# Editing a nanobody against a Microbacteriaceae transcription initiation protein

The starting design is a 126-residue nanobody that sits against a transcription initiation protein from Microbacteriaceae, or possibly one domain of it. Every structure and outcome described here is computed rather than measured.

Target sequence: MTHYLISFPSEAMVLSEEDFAIVVDTSHDVVREMRDAGVLVFAGGIDEGTPPVRVGADNAVSTGTYPQTVGLTGGFTVIDVATREEAVQWAARVAAGCRCTQELRAFHPDDLSRP

Starting nanobody: QVQLVESGGGSVQAGGSLRLSCAASGNTSSILAMGWFRQAPGKEREGVAALNVVLGETYYADSVKGRFTVSLDNAKNTVYLQMNSLKPEDTALYYCAALTSGPDSDEDPGFFNPYWGQGTQVTVSA

Predicted structure:
Amino acid sequence: MTHYLISFPSEAMVLSEEDFAIVVDTSHDVVREMRDAGVLVFAGGIDEGTPPVRVGADNAVSTGTYPQTVGLTGGFTVIDVATREEAVQWAARVAAGCRCTQELRAFHPDDLSRP
Amino acid sequence: QVQLVESGGGSVQAGGSLRLSCAASGNTSSILAMGWFRQAPGKEREGVAALNVVLGETYYADSVKGRFTVSLDNAKNTVYLQMNSLKPEDTALYYCAALTSGPDSDEDPGFFNPYWGQGTQVTVSA
């Protein structure tokens, strides 16, 4: 069992006027499918109305992101599945539900990150 | 968390023009797309035009392509629908809509929130 990150940046959203009307329901349905299958760890959209900050070890807070992470926006899903092939199949279903291509990344197996 | 206010509706003769406006307020930095929908009496609501706010890409229903133009003024958080060469079949209640990032609530695990305006009437006489 491996955790996988399924994500898309807000820039990837390409919604026709027809897709606009249904995407809330279709994306909600795919999250339910993952939950009902017992593979969902987390799903959510970044609150882009709250500006990101960088926090130092001394609790110093600076506005903004690293330059490399300015695009960490949009939606994020974490699943727990046995194989990469299964993760690809779930990512494809998320892509259909959200009407945009998803990025898929694997986490290293780590017993400390499990509940 | 987003409020939408439409304006610019009214009556016009066939062949005329109208410009609809939709001003967004509240958590506008979370808006991913804005669009215009319409509903004529006795018909289902249909999409007219949409704009991807992030990429600036625009989309149109076949029935309005070439006649209607959607645009965005980022400084005012306002989307416009320029309607030219209007026909009697364009008569409808026109709604502005916005799609934001994030779930609707803790009860609704998803990626998007929709918001709708109250609508503005467009009447095109023959």

Numbering runs sequentially along each chain, without an antibody scheme. The binder's Ala33, Phe37, Ala97 and Leu99 gather around Phe20 on a target helix. Of the three binding loops, CDR2 lies along the target from Ser10 to Glu17, while CDR3 lays Phe111 and Phe112 on a largely nonpolar surface that includes target Phe8 and Cys98. Each variant is built on the best design so far, called the reference, and compared with it.

## P109F

Pro109 in CDR3 rests against target Val31. With phenylalanine here, the variant ranks better and becomes the reference. Phe109 meets the same valine, and binder Asn52 moves its hydrogen bond from the backbone of target Met13 to that of Leu15. The ring may cover the valine better, or losing proline may relax the loop.

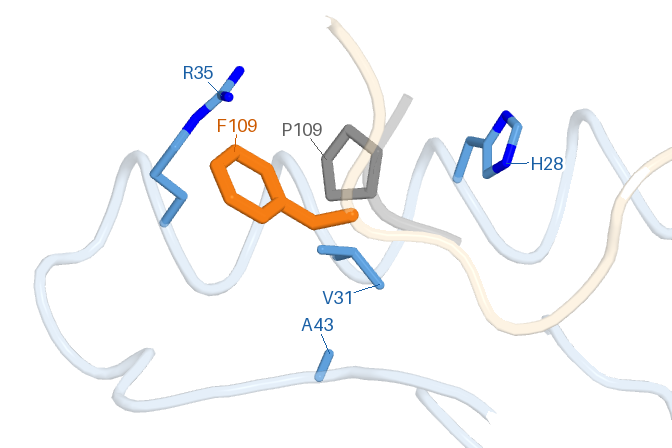
P109F, with the old side chain in gray, the new one in orange, and target His28, Val31, Arg35 and Ala43 in blue. Only one of the repeated predictions is pictured each time, with dashes for its possible hydrogen bonds; a bond that most other predictions lack is treated as absent in the text.

## G102I + F109W

In CDR3, Gly102 grazes target Gly45 and Ile46, and Phe109 lies on target Val31. The variant ranks far worse and is dropped. It has no reliable pose, so contacts cannot explain the result, though either larger residue might crowd the loop.

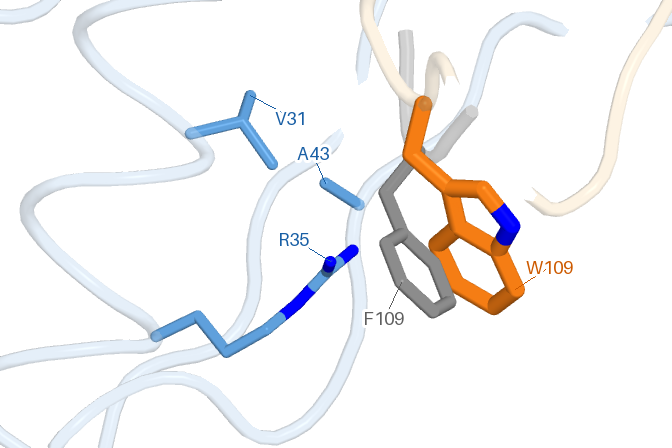
F109W beside target Val31, Arg35 and Ala43.

## S29K + S101N

Ser29 in CDR1 brushes target Glu48 and Gly49, while Ser101 in CDR3 touches Glu48 and hydrogen-bonds to the backbone of target Ile46. Predicted affinity rises, and both edits are kept. Lys29 settles against Glu48 and Gly49, Asn101 bonds to the backbone of target Gly74, and binder Ser30 gains a bond to the Glu48 backbone. Lysine plausibly suits this acidic loop, but either edit could be responsible.

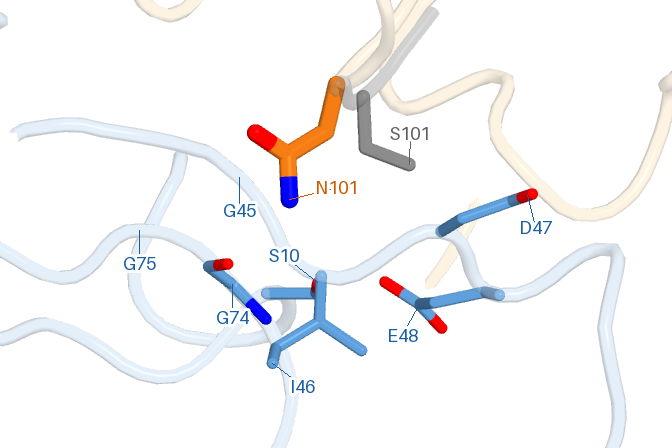
S101N among target Ile46, Glu48 and Gly74.

## N101Q + F109P

Binder Asn101, bonded to target Gly74, is lengthened, and Phe109, on target Val31, reverts to proline. This variant is expected to be a much weaker binder and is discarded. Gln101 keeps the Gly74 bond and adds one to target Ser10, but CDR1 loses contacts with Glu48 and Ser10. The earlier single edit at 109 makes proline a likely contributor.

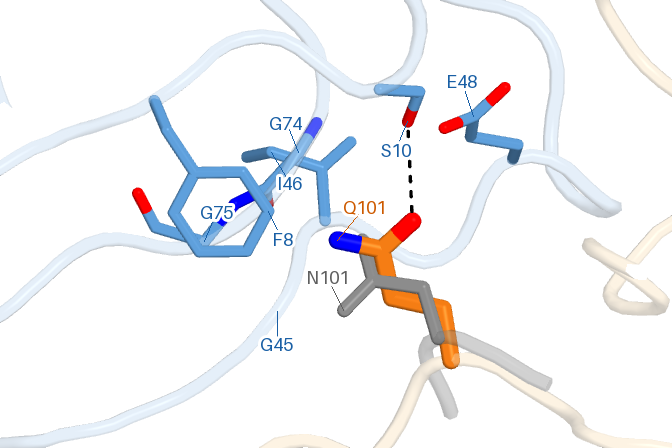
N101Q near target Ser10, Glu48 and Gly74.

## F109Y + F111L

Both CDR3 phenylalanines touch target Val31, and Phe111 also reaches target Ala43, Gly44, Gly75, Phe76 and Cys98. The pair is predicted to be neutral, so the reference stands. Tyr109 only skims target His28, and Leu111 retains Gly44 and Cys98. The contacts do not explain why reduced packing costs so little.

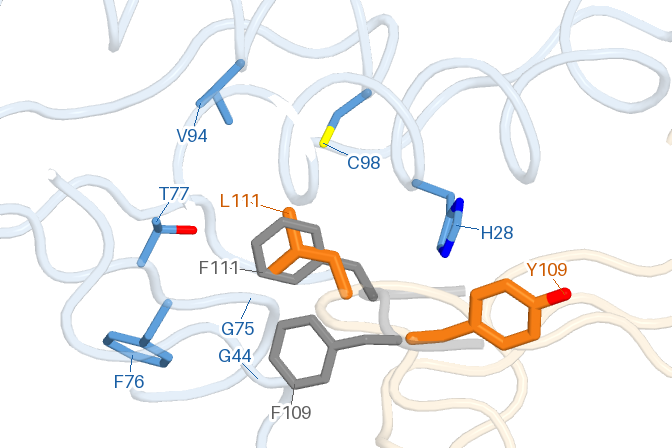
F109Y and F111L with target His28, Gly44, Phe76 and Cys98.

## N52F

Asn52 in CDR2 lies against target Val14 and Leu15 and hydrogen-bonds to the Leu15 backbone. Predicted affinity falls sharply with phenylalanine, and asparagine stays. The ring touches the same residues but cannot form the bond, and binder Val54 leaves target Ser10. This stretch of backbone probably prefers a small polar partner.

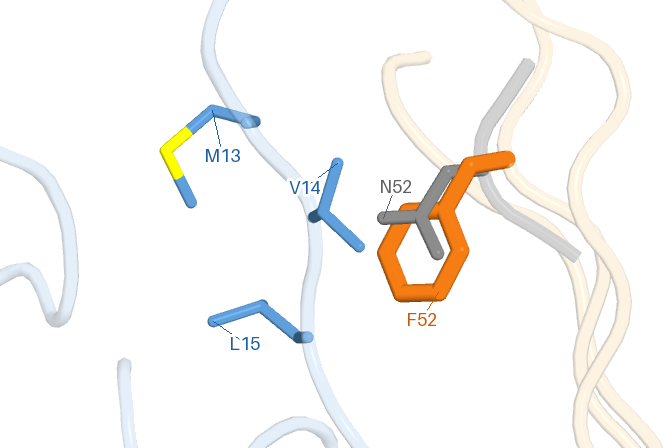
N52F against target Met13, Val14 and Leu15.

## M34F + G110L

Met34 in CDR1 has marginal contact with target Phe20, as does Gly110 in CDR3 with target His28. Together the edits are expected to hurt, and neither is kept. Phe34 remains peripheral, while Leu110 meets target His28 and Val31 and forms a backbone bond with Gly45. CDR1, however, loses its bonds to target Asp47 and Glu48, which may outweigh those gains.

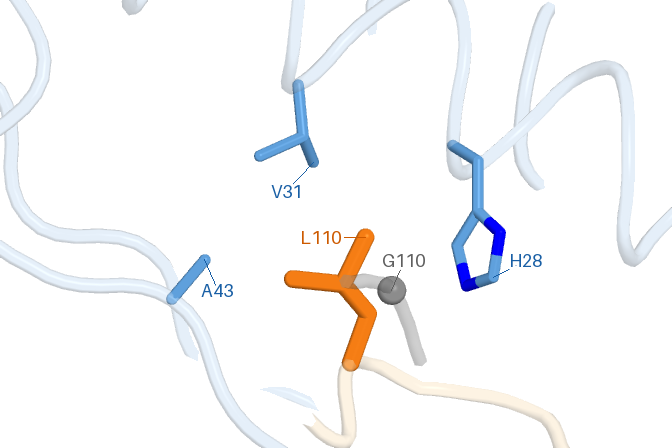
G110L beside target His28, Val31 and Ala43.

## A98T + L99D

In CDR3, Ala98 scarcely reaches target Phe20, whereas Leu99 presses on both Phe20 and Val23. The combination is predicted to be strongly deleterious and is rejected. No dependable pose emerges. A charge in this nonpolar cluster is a likely cause, since burying aspartate strips away its water, but threonine may contribute.

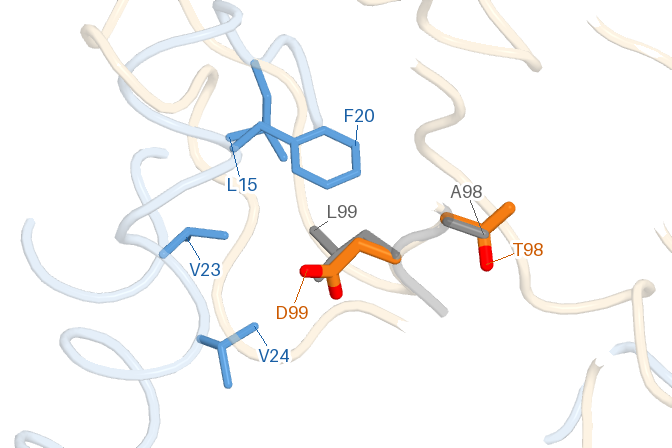
A98T and L99D laid onto the reference pose, with target Leu15, Phe20, Val23 and Val24.

## G35D + D108E

Gly35 in CDR1 lightly contacts target Phe20, and Asp108 in CDR3 grazes target His28. The variant ranks worse, leaving the reference unchanged. Glu108 gains a salt bridge with target Arg32, but Asp35 now abuts Phe20 and binder Ala33 loses that contact. A carboxylate against the ring may cost more than the bridge returns.

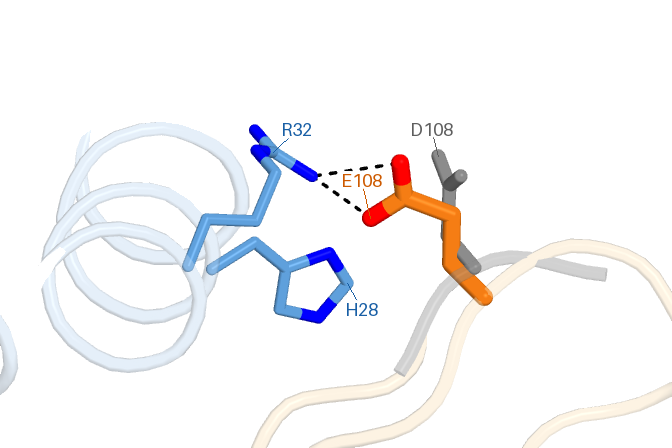
D108E with target His28 and Arg32.

## A50H

Ala50 in CDR2 sits against target Glu17. Histidine is expected to hurt and is not adopted. It touches target Phe20 and hydrogen-bonds to Glu17 and the Leu15 backbone, while binder Asn52 shifts its bond from Leu15 to Met13. The larger residue seems to disturb a favorable arrangement despite adding bonds.

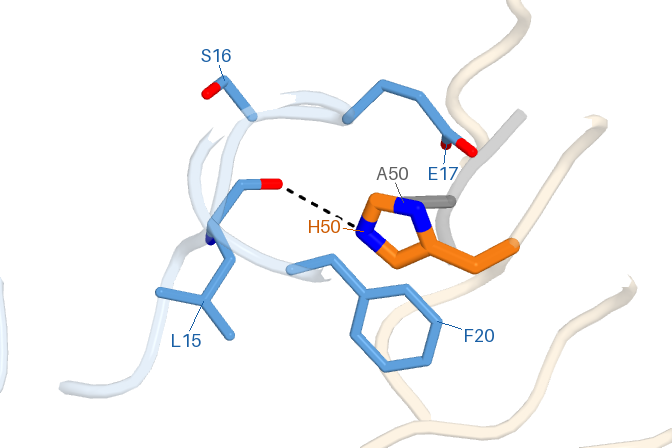
A50H among target Leu15, Ser16, Glu17 and Phe20.

## L55N

Leu55 in CDR2 leans on target Glu11. When it becomes asparagine, predicted affinity falls, so leucine remains. Asn55 leaves Glu11 and only brushes target Met13, and binder Asn52 again loses its Leu15 bond. Leucine's fit against the glutamate may help position the loop.

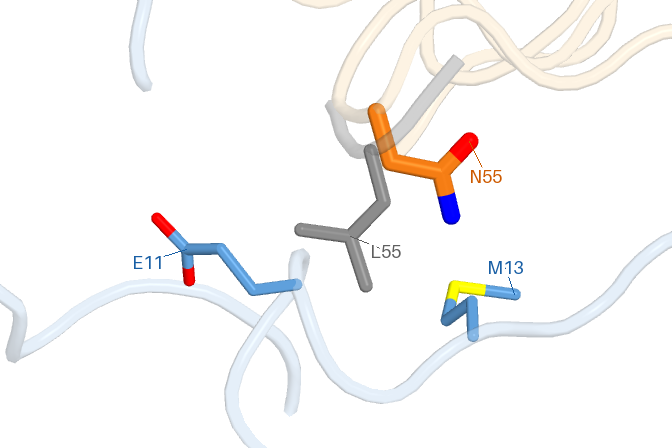
L55N near target Glu11 and Met13.

## M34Y + Y59F

Binder Met34 lies at the fringe of target Phe20, and Tyr59 in CDR2 covers target Val14, Leu15 and Ser16. The variant is expected to be a stronger binder and becomes the reference. Both positions keep their contacts, while binder Asp108 gains a salt bridge with target Arg35 and Lys29 loosens from target Glu48. Local contacts do not explain the gain or assign it to either edit.

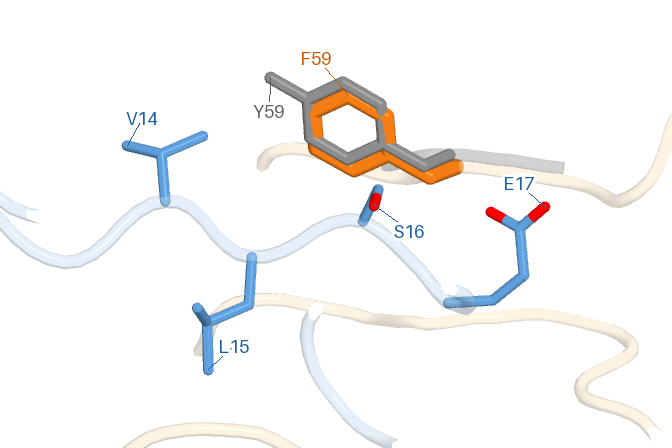
Y59F alongside target Val14, Leu15, Ser16 and Glu17.

## K29S + P114L

Binder Lys29 now only skims target Glu48 and Gly49, and Pro114 in CDR3 rests on target Val24. This pair ranks worse and is set aside. Ser29 stays marginal, and Leu114 contacts target Phe20 instead of Val24. Bonds from binder Ser30 to target Glu48 and binder Phe112 to target His28 vanish, suggesting that both loops sit less well.

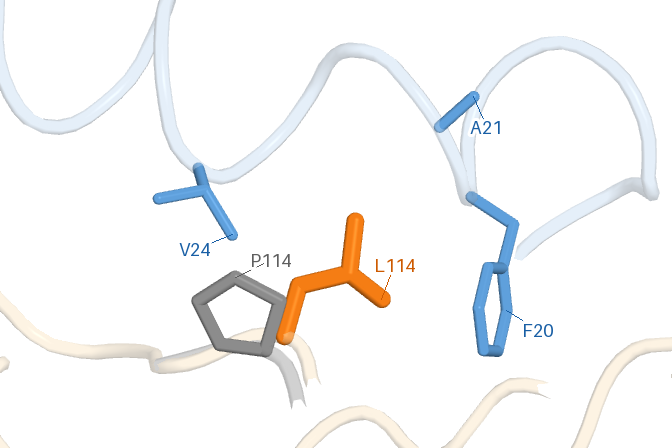
P114L beside target Phe20, Ala21 and Val24.

## Y34L + E107M

Binder Tyr34 makes glancing contact with target Phe20, as does Glu107 in CDR3 with target His28. Predicted affinity is about unchanged, and the reference is retained. Leu34 stays peripheral, and Met107 lies against target His28 and Arg32, but binder Asp108 loses its salt bridge. Gain and loss may cancel.

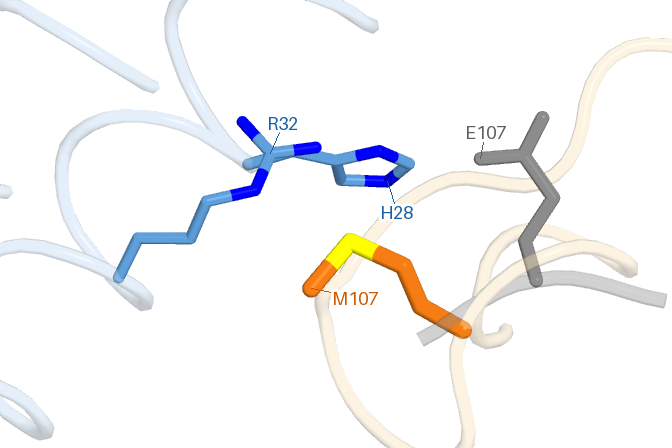
E107M with target His28 and Arg32.

## F59Y + N101S

These edits restore starting residues at binder Phe59, over target Val14 to Ser16, and at Asn101, bonded to target Gly74. The reversions are predicted to be deleterious and are not kept. Tyr59 has the same partners, Ser101 bonds to the target Ile46 backbone again, and binder Phe112 loses its bond to target His28. This supports Phe59, Asn101 or both.

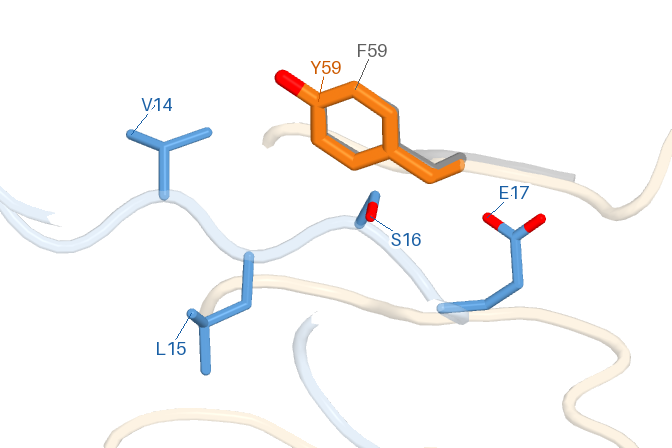
F59Y alongside target Val14, Leu15, Ser16 and Glu17.

## L32N + Y34Q

In CDR1, Leu32 contacts target Ser10, and Tyr34 grazes target Phe20. The variant ranks far worse and is discarded. Asn32 meets target Met13 instead, Gln34 remains marginal, and binder Ser30 and Asn52 lose their bonds to target Glu48 and Leu15. Hydrophobic residues here may support the shape of the binding loops.

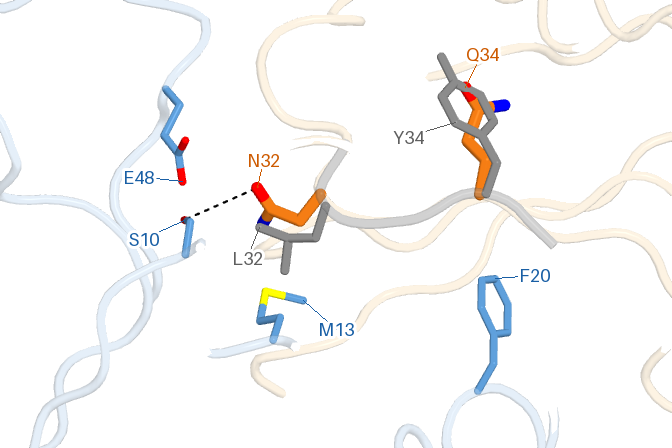
L32N and Y34Q with target Ser10, Met13, Phe20 and Glu48.

## T100V + N113A

Neither Thr100 nor Asn113 in CDR3 touches the target consistently. The edits are predicted to be beneficial, and both enter the reference. Val100 and Ala113 also lack lasting contacts, so the interface offers no direct explanation. One or both may favor the bound shape of CDR3.

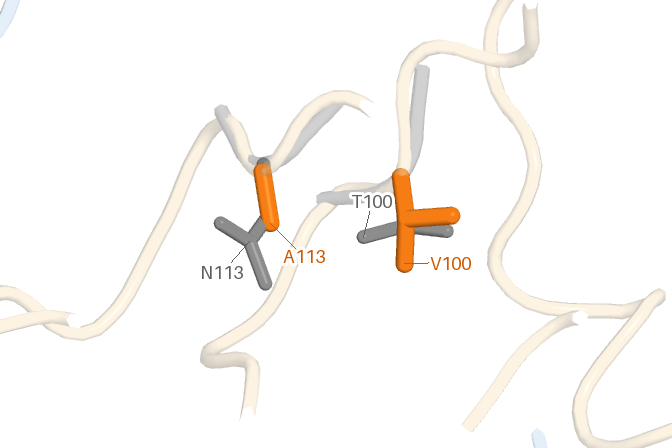
T100V and N113A, with no target residue close enough to draw.

## L32Q + L55I

Binder Leu32 lies against target Ser10 and Met13, and Leu55 against target Glu11. The variant is expected to be a weaker binder, so both leucines stay. Gln32 hydrogen-bonds to target Ser10 and Glu48 but gives up Met13. Ile55 keeps Glu11 and adds target Val14, which binder Glu57 loses. The new bonds may not repay the lost nonpolar contact, although isoleucine could also be responsible.

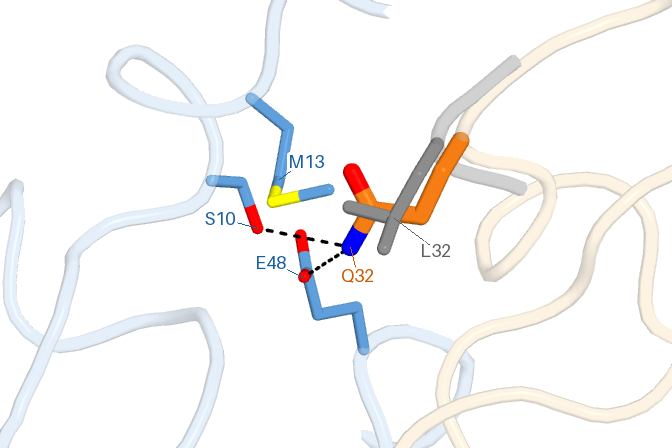
L32Q among target Ser10, Met13 and Glu48.

## S29K + M34Y + Y59F + T100V + S101N + P109F + N113A

The best design overall carries these seven edits. It ranks far better than the start, and its interface is predicted with confidence.

Final nanobody: QVQLVESGGGSVQAGGSLRLSCAASGNTKSILAYGWFRQAPGKEREGVAALNVVLGETFYADSVKGRFTVSLDNAKNTVYLQMNSLKPEDTALYYCAALVNGPDSDEDFGFFAPYWGQGTQVTVSA

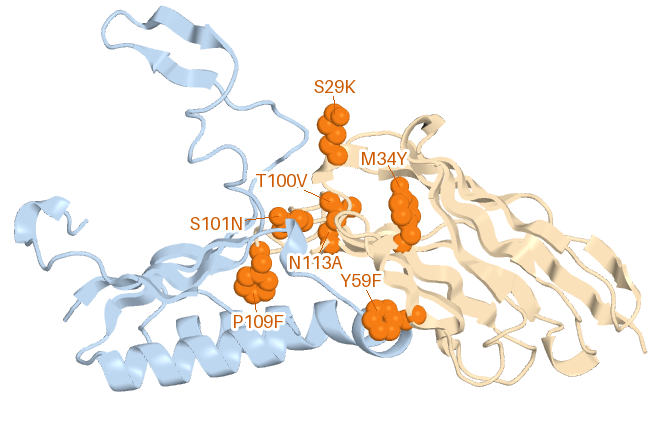
The final complex, with the target in pale blue, the binder in pale orange and side chains that differ from the start as orange spheres.

## What this target wants from a binder

The predictions favor a nonpolar center. Binder Ala33, Phe37, Ala97 and Leu99 surround target Phe20, Pro114 meets target Val24, and Phe112 covers target Phe8, Met13 and Val23. Near target Val31, phenylalanine is preferred to proline at binder position 109. Phe111 lies beside it, though leucine is tolerated there together with Tyr109.

Around this center, the favored designs use small polar side chains to bond to the target backbone: binder Asn52 to Leu15, Asn101 to Gly74, and Ser30 to Glu48. They also keep a small Ala50 and leucines at binder positions 32 and 55. Lys29 with Asn101, Tyr34 with Phe59, and Val100 with Ala113 are supported only as pairs.

The predictions disfavor bulky rings at binder positions 50 and 52 and asparagine at 55. Paired edits also caution against aspartate next to target Phe20, polar replacements for binder Leu32, and enlarging binder positions 102 and 109 together. An added hydrogen bond or salt bridge is not enough to raise predicted affinity, as several variants gain one, lose established contacts elsewhere and rank worse.